Substitutions in a minibinder against a Pasteurellaceae rhamnosyltransferase

The target was a rhamnosyltransferase from Pasteurellaceae.

Target sequence: MKEKFSCIVVCYNPDNSVLDNLKNYISYVGKVIVVDNSDVDNSQLFSSLSEYLIYIPLYKNVGIAYALNIGVEKSKELGYEYIITMDQDSSFATNLVDVYSHYISNYPIDQIGALSPVYITDRGFNRTSKEEFKQIKITMQSGSMFFTDKFDVIGRFDNDLFLDVVDWEYFFRIYTLGYKTIQCNKAMLKHAPAETLTLFKIKGKTIGVGVASPLRYYYQIRNLLWCVLHKKSFFMIKTIAYKFIKILFLFNNKKQYLSFAYMAIKDAFNNRLGAYDTLYLEKSRNEK

Starting minibinder: SRRLRERLRDLVEESGDDTEEALEYFEAVLSRSSSAEERRQNLRRAIFVLLAYLMMQYLGPELFPYGDNAFYLPGFSLGIILAIVFGNLERVQ

This is the structural model for those sequences.
């Protein structure tokens, strides 16, 4: 079964820690496809794995959706039936390929759009289900498995979203098209979220929340609101509200966050998507 | 007043371990702040935790970033509220 699996890893300015993560799982798949969103060629970092790995430099940050889609097209070209996507910061805690192969071999898959792991993070308790397999609507792309042929029916990741919400939009689309996403409790992924703000520590318990830059908040709020307006994903309004509460109560640079949030709202209502640099920096530079 | 504070502490001890733990911790954090700015930040963070808990309780925890909802403990928000109240009562005295 492993020869039917490809793994797509989107990288941005990778270092040796990314190589260490790849070494953890590269032997469990038929091929790893690294799509590098960096401005430079990082092929030397991966040279020790060149037999098991295809490296695709992009020389520009084209966003996560486009980079994932390049990996999907390469996996399809090479004839892989199943695609696992991985963040550069993730590694296997259990053999995900064995768990996914078990599901594929023992259960109907015609109405399955994706299989997904449970996540082990540093933000407190790791939530696991007692159910071996559970239907869910929304999850993260890291560690999730997709069916190569179903990308032709469900469609590709939405390039216009560029960076954030790309996975939530895709999993919601799976659901609205009548497919299922199945969370596999025995598939455990170690996931290092981008940044955690520790608020308090109480008797060995850490109260922490996820944070992101003002630019990331622009993408997150823009894309969430755009999905609400165009995909009728009304549950995302609650997530937008939560992000504003974080700005008001937790962040020191509130004016910058609120400025980016305002631009995000404006751009979502005016159907202006894509990279921030294309919308605001490259256009402004050319007009001067 | 001091009498009200003592009665509320008795009720907290009767309410359960999570409430007492939260009250004890947040009272200490708010009282140990080394500056007015640090105290305001700790108060904002305490209020944020309370709001996040209430949002998860009434709006659903599945809508929050993975891991942000891991700290929910029964009675925890009551302990935060009382820590804020006790801090204000001490300032009036």
């Amino acid at each position: 079964m492993k020869e039917k699996f490809s793994c797509i890893v989107v990288c941005y300015n990778p270092d040796n820690s990314v190589l260490d993560n790849l070494k953890n799982y590269i032997s469990y798949v038929g091929k790893v496809i690294v799509v590098d969103n960096s401005d430079v060629d990082n092929s030397q970092l991966f040279s020790s794995l060149s037999e098991y790995l295809i490296y695709i430099p992009l020389y520009k940050n084209v966003g996560i959706a486009y980079a994932l889609n390049i990996g999907v097209e390469k996996s399809k070209e090479l004839g892989y039936e199943y695609i696992i996507t991985m963040d550069q910061d993730s590694s296997f805690a259990t053999n995900l390929v064995d768990v996914y192969s078990h599901y594929i071999s023992n259960y109907p898959i015609d109405q399955i759009g994706a299989l997904s792991p449970v996540y082990i993070t540093d933000r407190g308790f790791n939530r696991t289900s007692k159910e071996e397999f559970k239907q869910i609507k929304i999850t993260m792309q890291s560690g999730s498995m997709f069916f190569t042929d179903k990308f032709d029916v469900i469609g590709r990741f939405d390039n216009d979203l560029f960076l954030d919400v790309v996975d939530w939009e895709y999993f919601f689309r799976i659901y609205t098209l009548g497919y299922k996403t199945i969370q596999c409790n025995k598939a455990m992924l170690k996931h290092a979220p981008a940044e955690t703000l520790t608020l308090f520590k109480i008797k060995g318990k850490t109260i922490g929340v996820g944070v992101a830059s003002p630019l990331r908040y622009y993408y997150q709020i823009r894309n969430l609101l755009w999905c609400v307006l165009h995909k009728k994903s009304f549950f995302m309004i609650k997530t937008i509200a939560y992000k504003f509460i974080k700005i008001l109560f937790l962040f020191n640079n509130k004016k910058q966050y609120l400025s980016f949030a305002y631009m995000a709202i404006k751009d979502a209502f005016n159907n202006r998507l894509g990279a921030y640099d294309t919308l605001y920096l490259e256009k402004s530079r050319n007009e001067k | 007043s001091r009498r009200l504070r003592e009665r509320l502490r008795d009720l907290v001890e009767e309410s359960g371990d999570d409430t007492e733990e939260a009250l004890e911790y947040f009272e200490a954090v708010l009282s140990r702040s080394s500056s007015a700015e640090e105290r305001r930040q700790n108060l904002r963070r305490a209020i944020f935790v309370l709001l996040a808990y209430l949002m998860m309780q009434y709006l659903g925890p599945e809508l929050f970033p993975y891991g942000d909802n891991a700290f929910y403990l029964p009675g925890f928000s009551l302990g935060i509220i009382l820590a804020i109240v006790f801090g204000n009562l001490e300032r009036v005295q």

All structures and binding outcomes described here were computed predictions, not measurements.

1. The first round paired R45L with G67A. Binder R45, on helix 3, lay against target L199 and F200, while G67, in a loop, only grazed target R123. Predicted affinity for the variant went down sharply, and the starting design remained the parent sequence. The variant could not be placed reliably on the target. Leucine may have lacked arginine's reach and polar tip, or alanine may have restricted a loop that needed glycine's flexibility; the round could not separate the two.

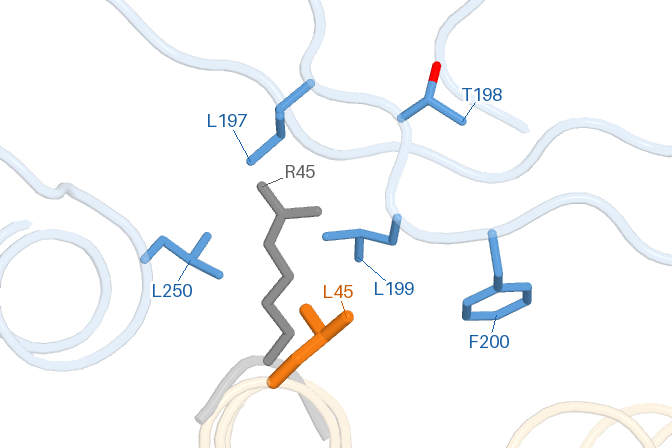
R45L near target L199 and F200, with the old side chain in gray, the new one in orange and target residues in blue. Throughout, dashed lines are the polar contacts of just the one model drawn; the text goes by what most predictions agree on, which may be fewer bonds.

2. Next came F26M and F48A. Binder F26, on helix 2, touched target F200 and I202, while F48, on helix 3, nestled among target L199, V209, Y242, I245, K246, F249 and L250. Set against the parent sequence, the variant's modelled affinity came out far behind, and both substitutions were dropped. No dependable binding mode emerged. Removing a ring from such hydrophobic surroundings was a plausible cause, although F26M could have contributed.

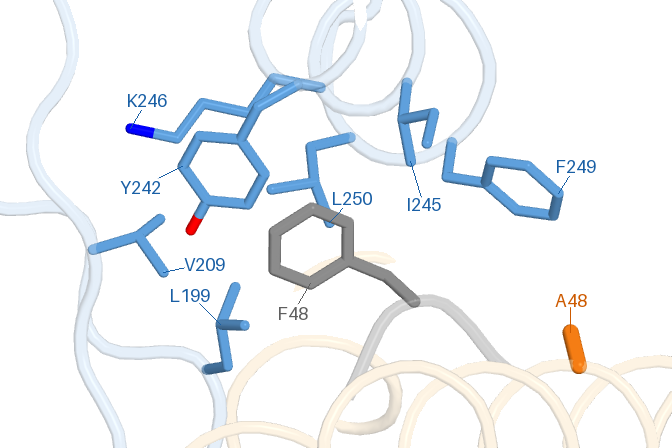
F48A laid onto the parent's pose, among target L199, V209, Y242, I245 and F249.

3. F64V replaced a binder loop residue whose ring rested on target Y242. Interaction with the target was predicted to be disfavoured, so F64 stayed. V64 instead contacted target R127 and hydrogen-bonded to it through its backbone. Binder L63 lost its backbone hydrogen bond to target T239, and binder D68 its salt bridge to target R123. The short, branched valine probably could not replace the aromatic contact with Y242.

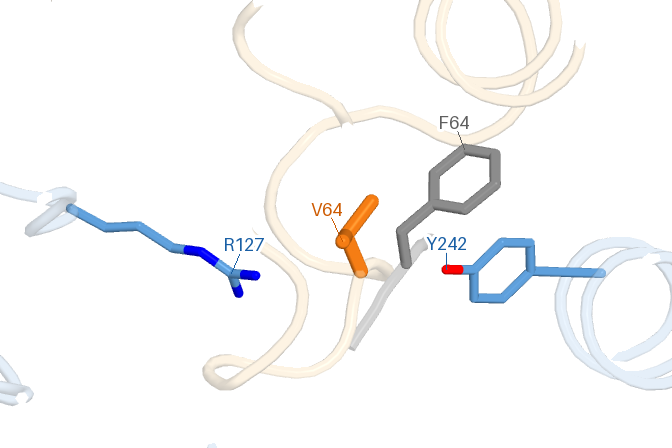
F64V with target R127 and Y242.

4. D68S altered a binder loop aspartate that formed salt bridges with target R123 and K246, hydrogen-bonded to target Y242 and the G210 backbone, and touched V209. The substitution was expected to weaken the complex and was not kept. S68 made no lasting contact with the target, suggesting that a small neutral hydroxyl could not stand in for a carboxylate at this basic patch.

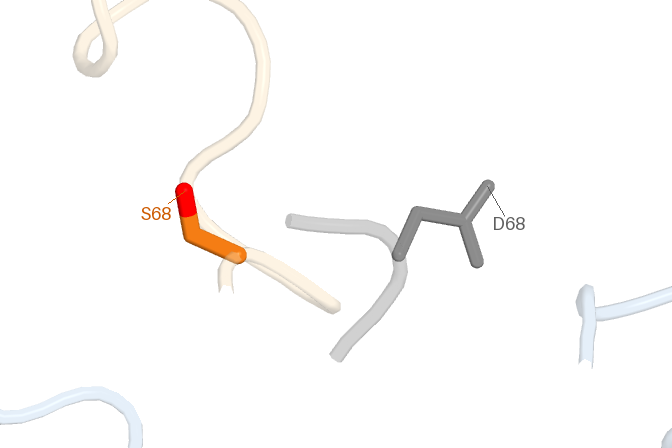
D68S with the parent laid onto the new pose, and no target residue near enough to be drawn.

5. D68W and N69E changed that same salt-bridging aspartate and its binder neighbour, which had no consistent target contact. Predicted affinity went down, and the parent sequence stood. W68 lay against target Y119 and M140, while E69 took over the aspartate's contacts with target V209, G210, Y242 and K246. The patch thus seemed to attract a carboxylate, but the rearrangement may have been costly: binder P65 lost target Y242, and binder Y66 lost target M140.

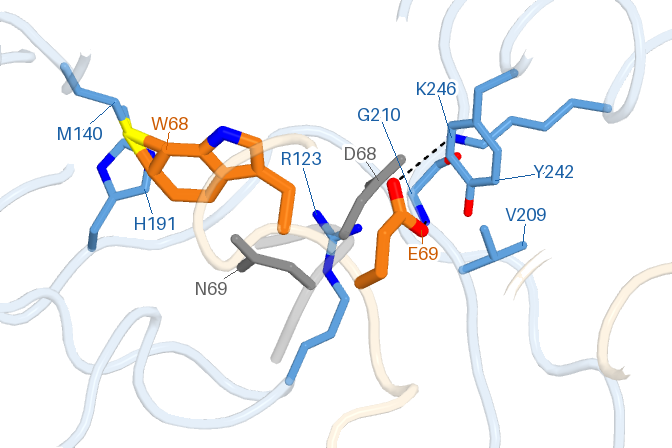
D68W and N69E with the parent laid onto the new pose, near target R123, M140, Y242 and K246.

6. F48N changed only the binder ring held between target L199, I245, F249 and their neighbours. The variant's computed affinity came out far behind the parent's, so F48 was retained. No credible bound arrangement was found. This single substitution isolated the importance of position 48, where a small polar amide presumably could neither fill the space nor repay the cost of shedding its water.

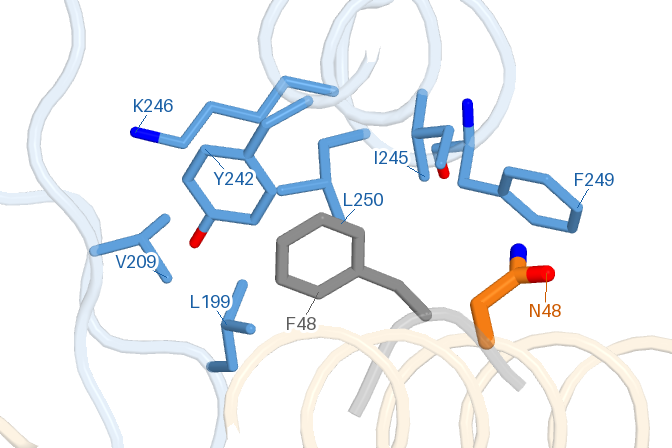
F48N laid onto the parent's pose, among target L199, Y242, I245, F249 and L250.

7. L59F altered a binder helix 3 residue that touched target K238 and hydrogen-bonded to it through its backbone. Interaction was predicted to be favoured, and the variant became the parent sequence. F59 still lay against K238, and the backbones of binder P61, F64 and P65 gained hydrogen bonds to target R127. The larger ring may have seated the adjoining loop better. Binder D68 lost its salt bridge to target R123, so that pairing appeared dispensable.

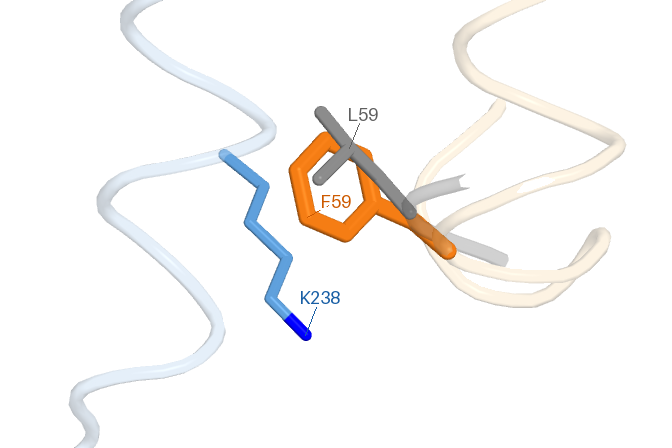
L59F beside target K238.

8. A22V enlarged a binder helix 2 residue that just brushed target I202. It was expected to leave the complex essentially unchanged and was not carried forward. V22 also only brushed I202, which suggested that the extra carbons buried little surface. Gains elsewhere, including a salt bridge from binder E21 to target K203, brought no clear net benefit.

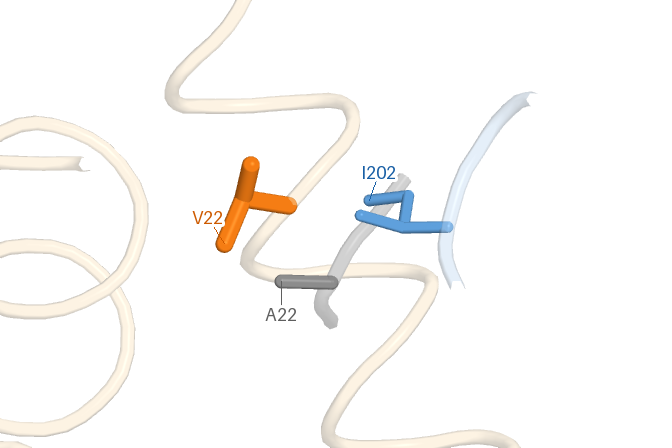
A22V beside target I202.

9. F59L and F71I were tried together. Binder F59 rested on target K238, and loop residue F71 by now made only glancing contact with target Y242. Predicted affinity stayed about the same, and the parent kept both phenylalanines. L59 still met K238, while I71 skimmed target R127 and Y242. Since round 7 had favoured F59, I71 may have offset the reversal, but its contacts did not show how.

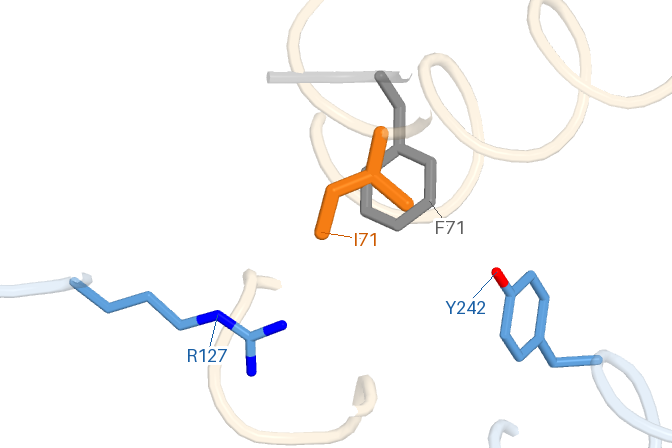
F71I with target R127 and Y242.

10. E62K reversed the charge of a binder loop residue in light contact with target R127 and W168. Against the parent sequence, its modelled affinity came out far behind, and it was discarded. The binder no longer had a well-defined position on the target. Repulsion between the lysine and R127 was a reasonable explanation, since charges act beyond the range of close packing.

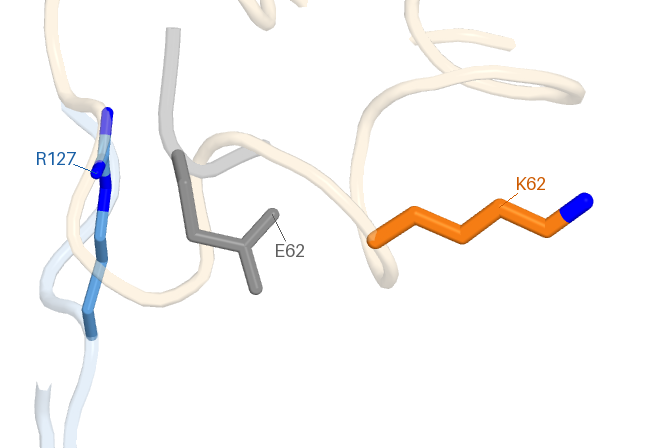
E62K laid onto the parent's pose, near target R127.

11. P65E and Y66E placed two acids in the binder loop. P65 had touched target Y242 and made a backbone hydrogen bond to target R127; Y66 had lain against target Y119, R127 and M140. Interaction was predicted to be favoured, and both substitutions entered the parent sequence. E65 kept the Y242 contact and formed salt bridges with target K243 and K246, while E66 hydrogen-bonded to target H191 and touched A194. These polar contacts probably outweighed the loop's lost hydrogen bonds to R127, though neither substitution could be credited alone.

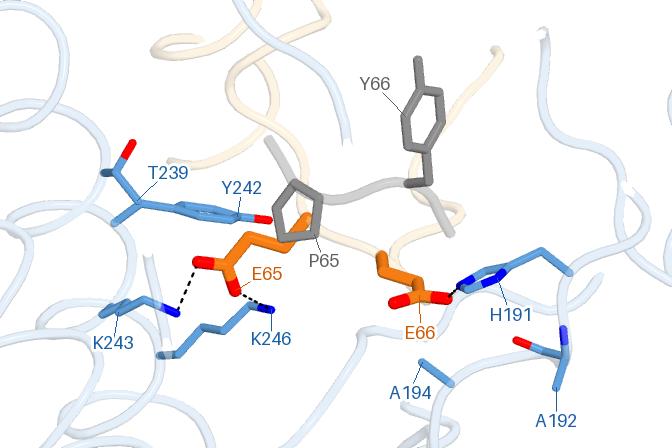
P65E and Y66E with target H191, A194, Y242, K243 and K246.

12. E66Y restored tyrosine where the binder's glutamate met target H191 and A194. The reversal was expected to weaken the complex, so E66 remained. Y66 returned to target Y119, R127 and M140, and backbone hydrogen bonds to R127 reappeared, but binder E65 lost its packing against target Y242. In this background, glutamate at 66 seemed to suit the loop arrangement around E65 better.

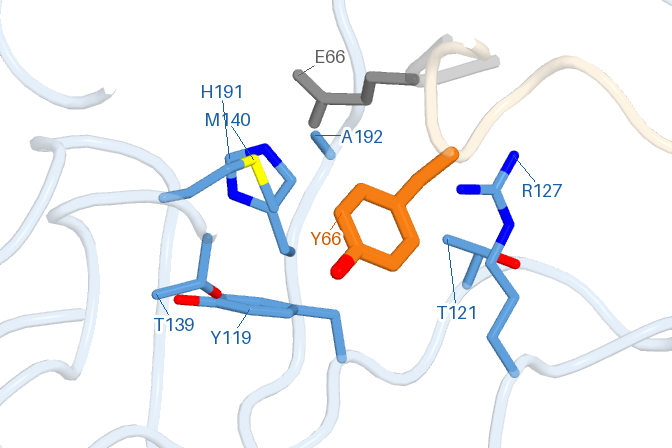
E66Y with target Y119, R127, M140 and H191.

13. L63M came with N88A. Binder L63, in the loop, touched target K238 and Y242, whereas N88, on helix 4, had no persistent target contact. Predicted affinity stayed about the same, and neither substitution was adopted. M63 met the same two residues, consistent with one hydrophobic side chain standing in for another.

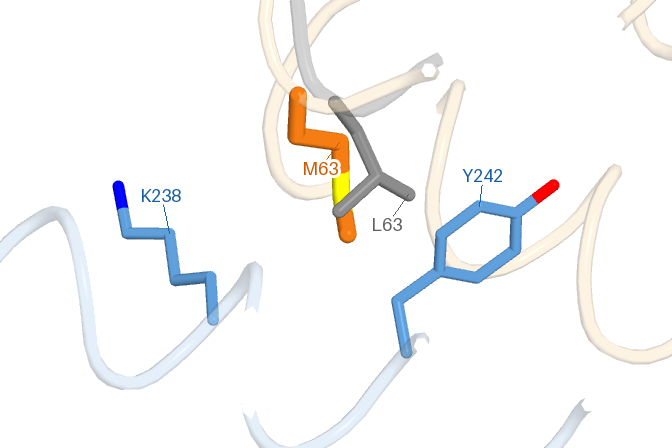
L63M with target K238 and Y242.

14. This round combined R32Q, L63M and E66Y. Binder loop residue R32 had no stable target contact, L63 touched target K238 and Y242, and E66 met target H191 and A194. The variant's computed affinity came out far ahead, and it became the parent sequence. The binder shifted on the target: Q32 grazed target K201 and I202, M63 added target T239, and Y66 lay against target Y119 and M140. On binder helix 2, A28 replaced E21 against target I202 and K203. Because E66Y had lost alone and L63M had been neutral alongside N88A, the gain probably depended on R32Q or on the combination; R32Q was never tested singly.

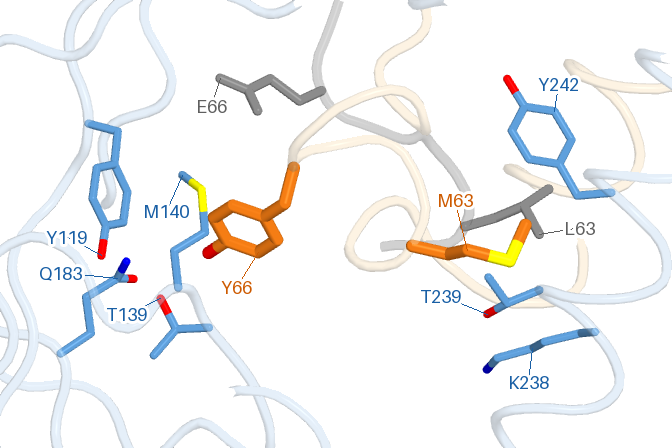
E66Y and L63M with target Y119, M140, K238, T239 and Y242.

15. M63I replaced the binder methionine that spanned target K238, T239 and Y242. Interaction was predicted to be strongly disfavoured, and M63 was kept. I63 reached only K238, and binder A28 and V29 both lost target I202. Leucine and methionine had each reached Y242, so isoleucine's branch next to the backbone may have misplaced the loop and, with it, the rest of the binder.

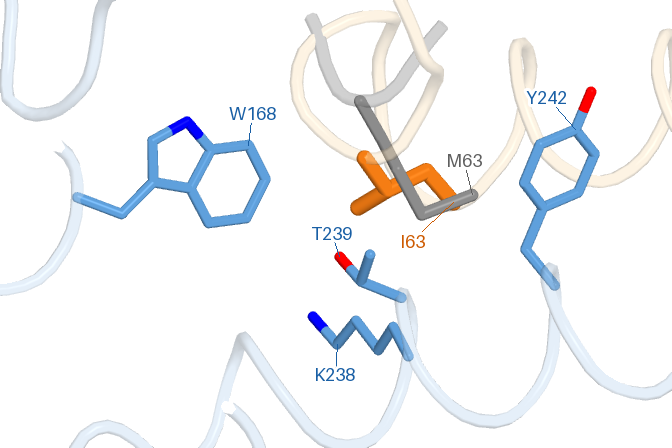
M63I with target W168, K238, T239 and Y242.

The best design overall came from round 14. It differed from the start by R32Q, L59F, L63M and P65E, and was predicted to bind far better, with a confidently modelled interface.

Final minibinder: SRRLRERLRDLVEESGDDTEEALEYFEAVLSQSSSAEERRQNLRRAIFVLLAYLMMQYFGPEMFEYGDNAFYLPGFSLGIILAIVFGNLERVQ

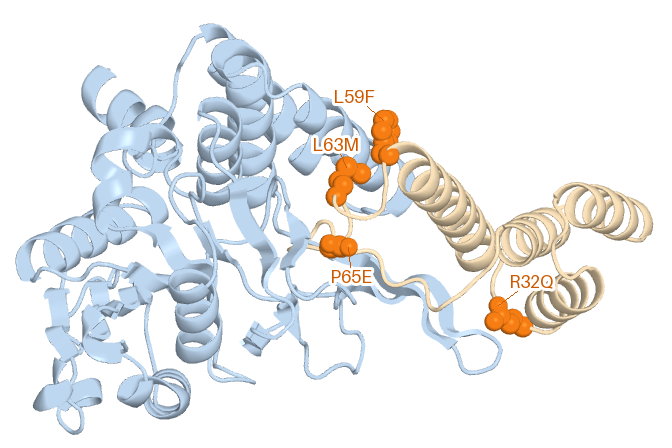
The final complex, with the target in pale blue, the binder in pale orange and the side chains that differ from the start as orange spheres.

The predictions favoured a hydrophobic face on binder helix 3, centred on a large aromatic at position 48. Around it, binder I47 and L51 covered target F249, and binder R45 and V49 met target F200. Helix 2 supplied Y25, A28 and V29 against target I202. Phenylalanine at binder 59 suited target K238, although leucine did as well when paired with I71.

In the binder loop, the predictions favoured methionine at 63 and an aromatic at 64, both reaching target Y242. They also favoured acids at 62 and 68 near a basic target surface, with D68 finally pairing with target K243. Binder E65 and Q32 arrived only in combinations, and the choice between glutamate and tyrosine at 66 appeared to depend on the pose. The changes to avoid were a small or polar residue at 48, lysine at 62, isoleucine at 63, valine at 64, loss of the acid at 68, and R45L together with G67A.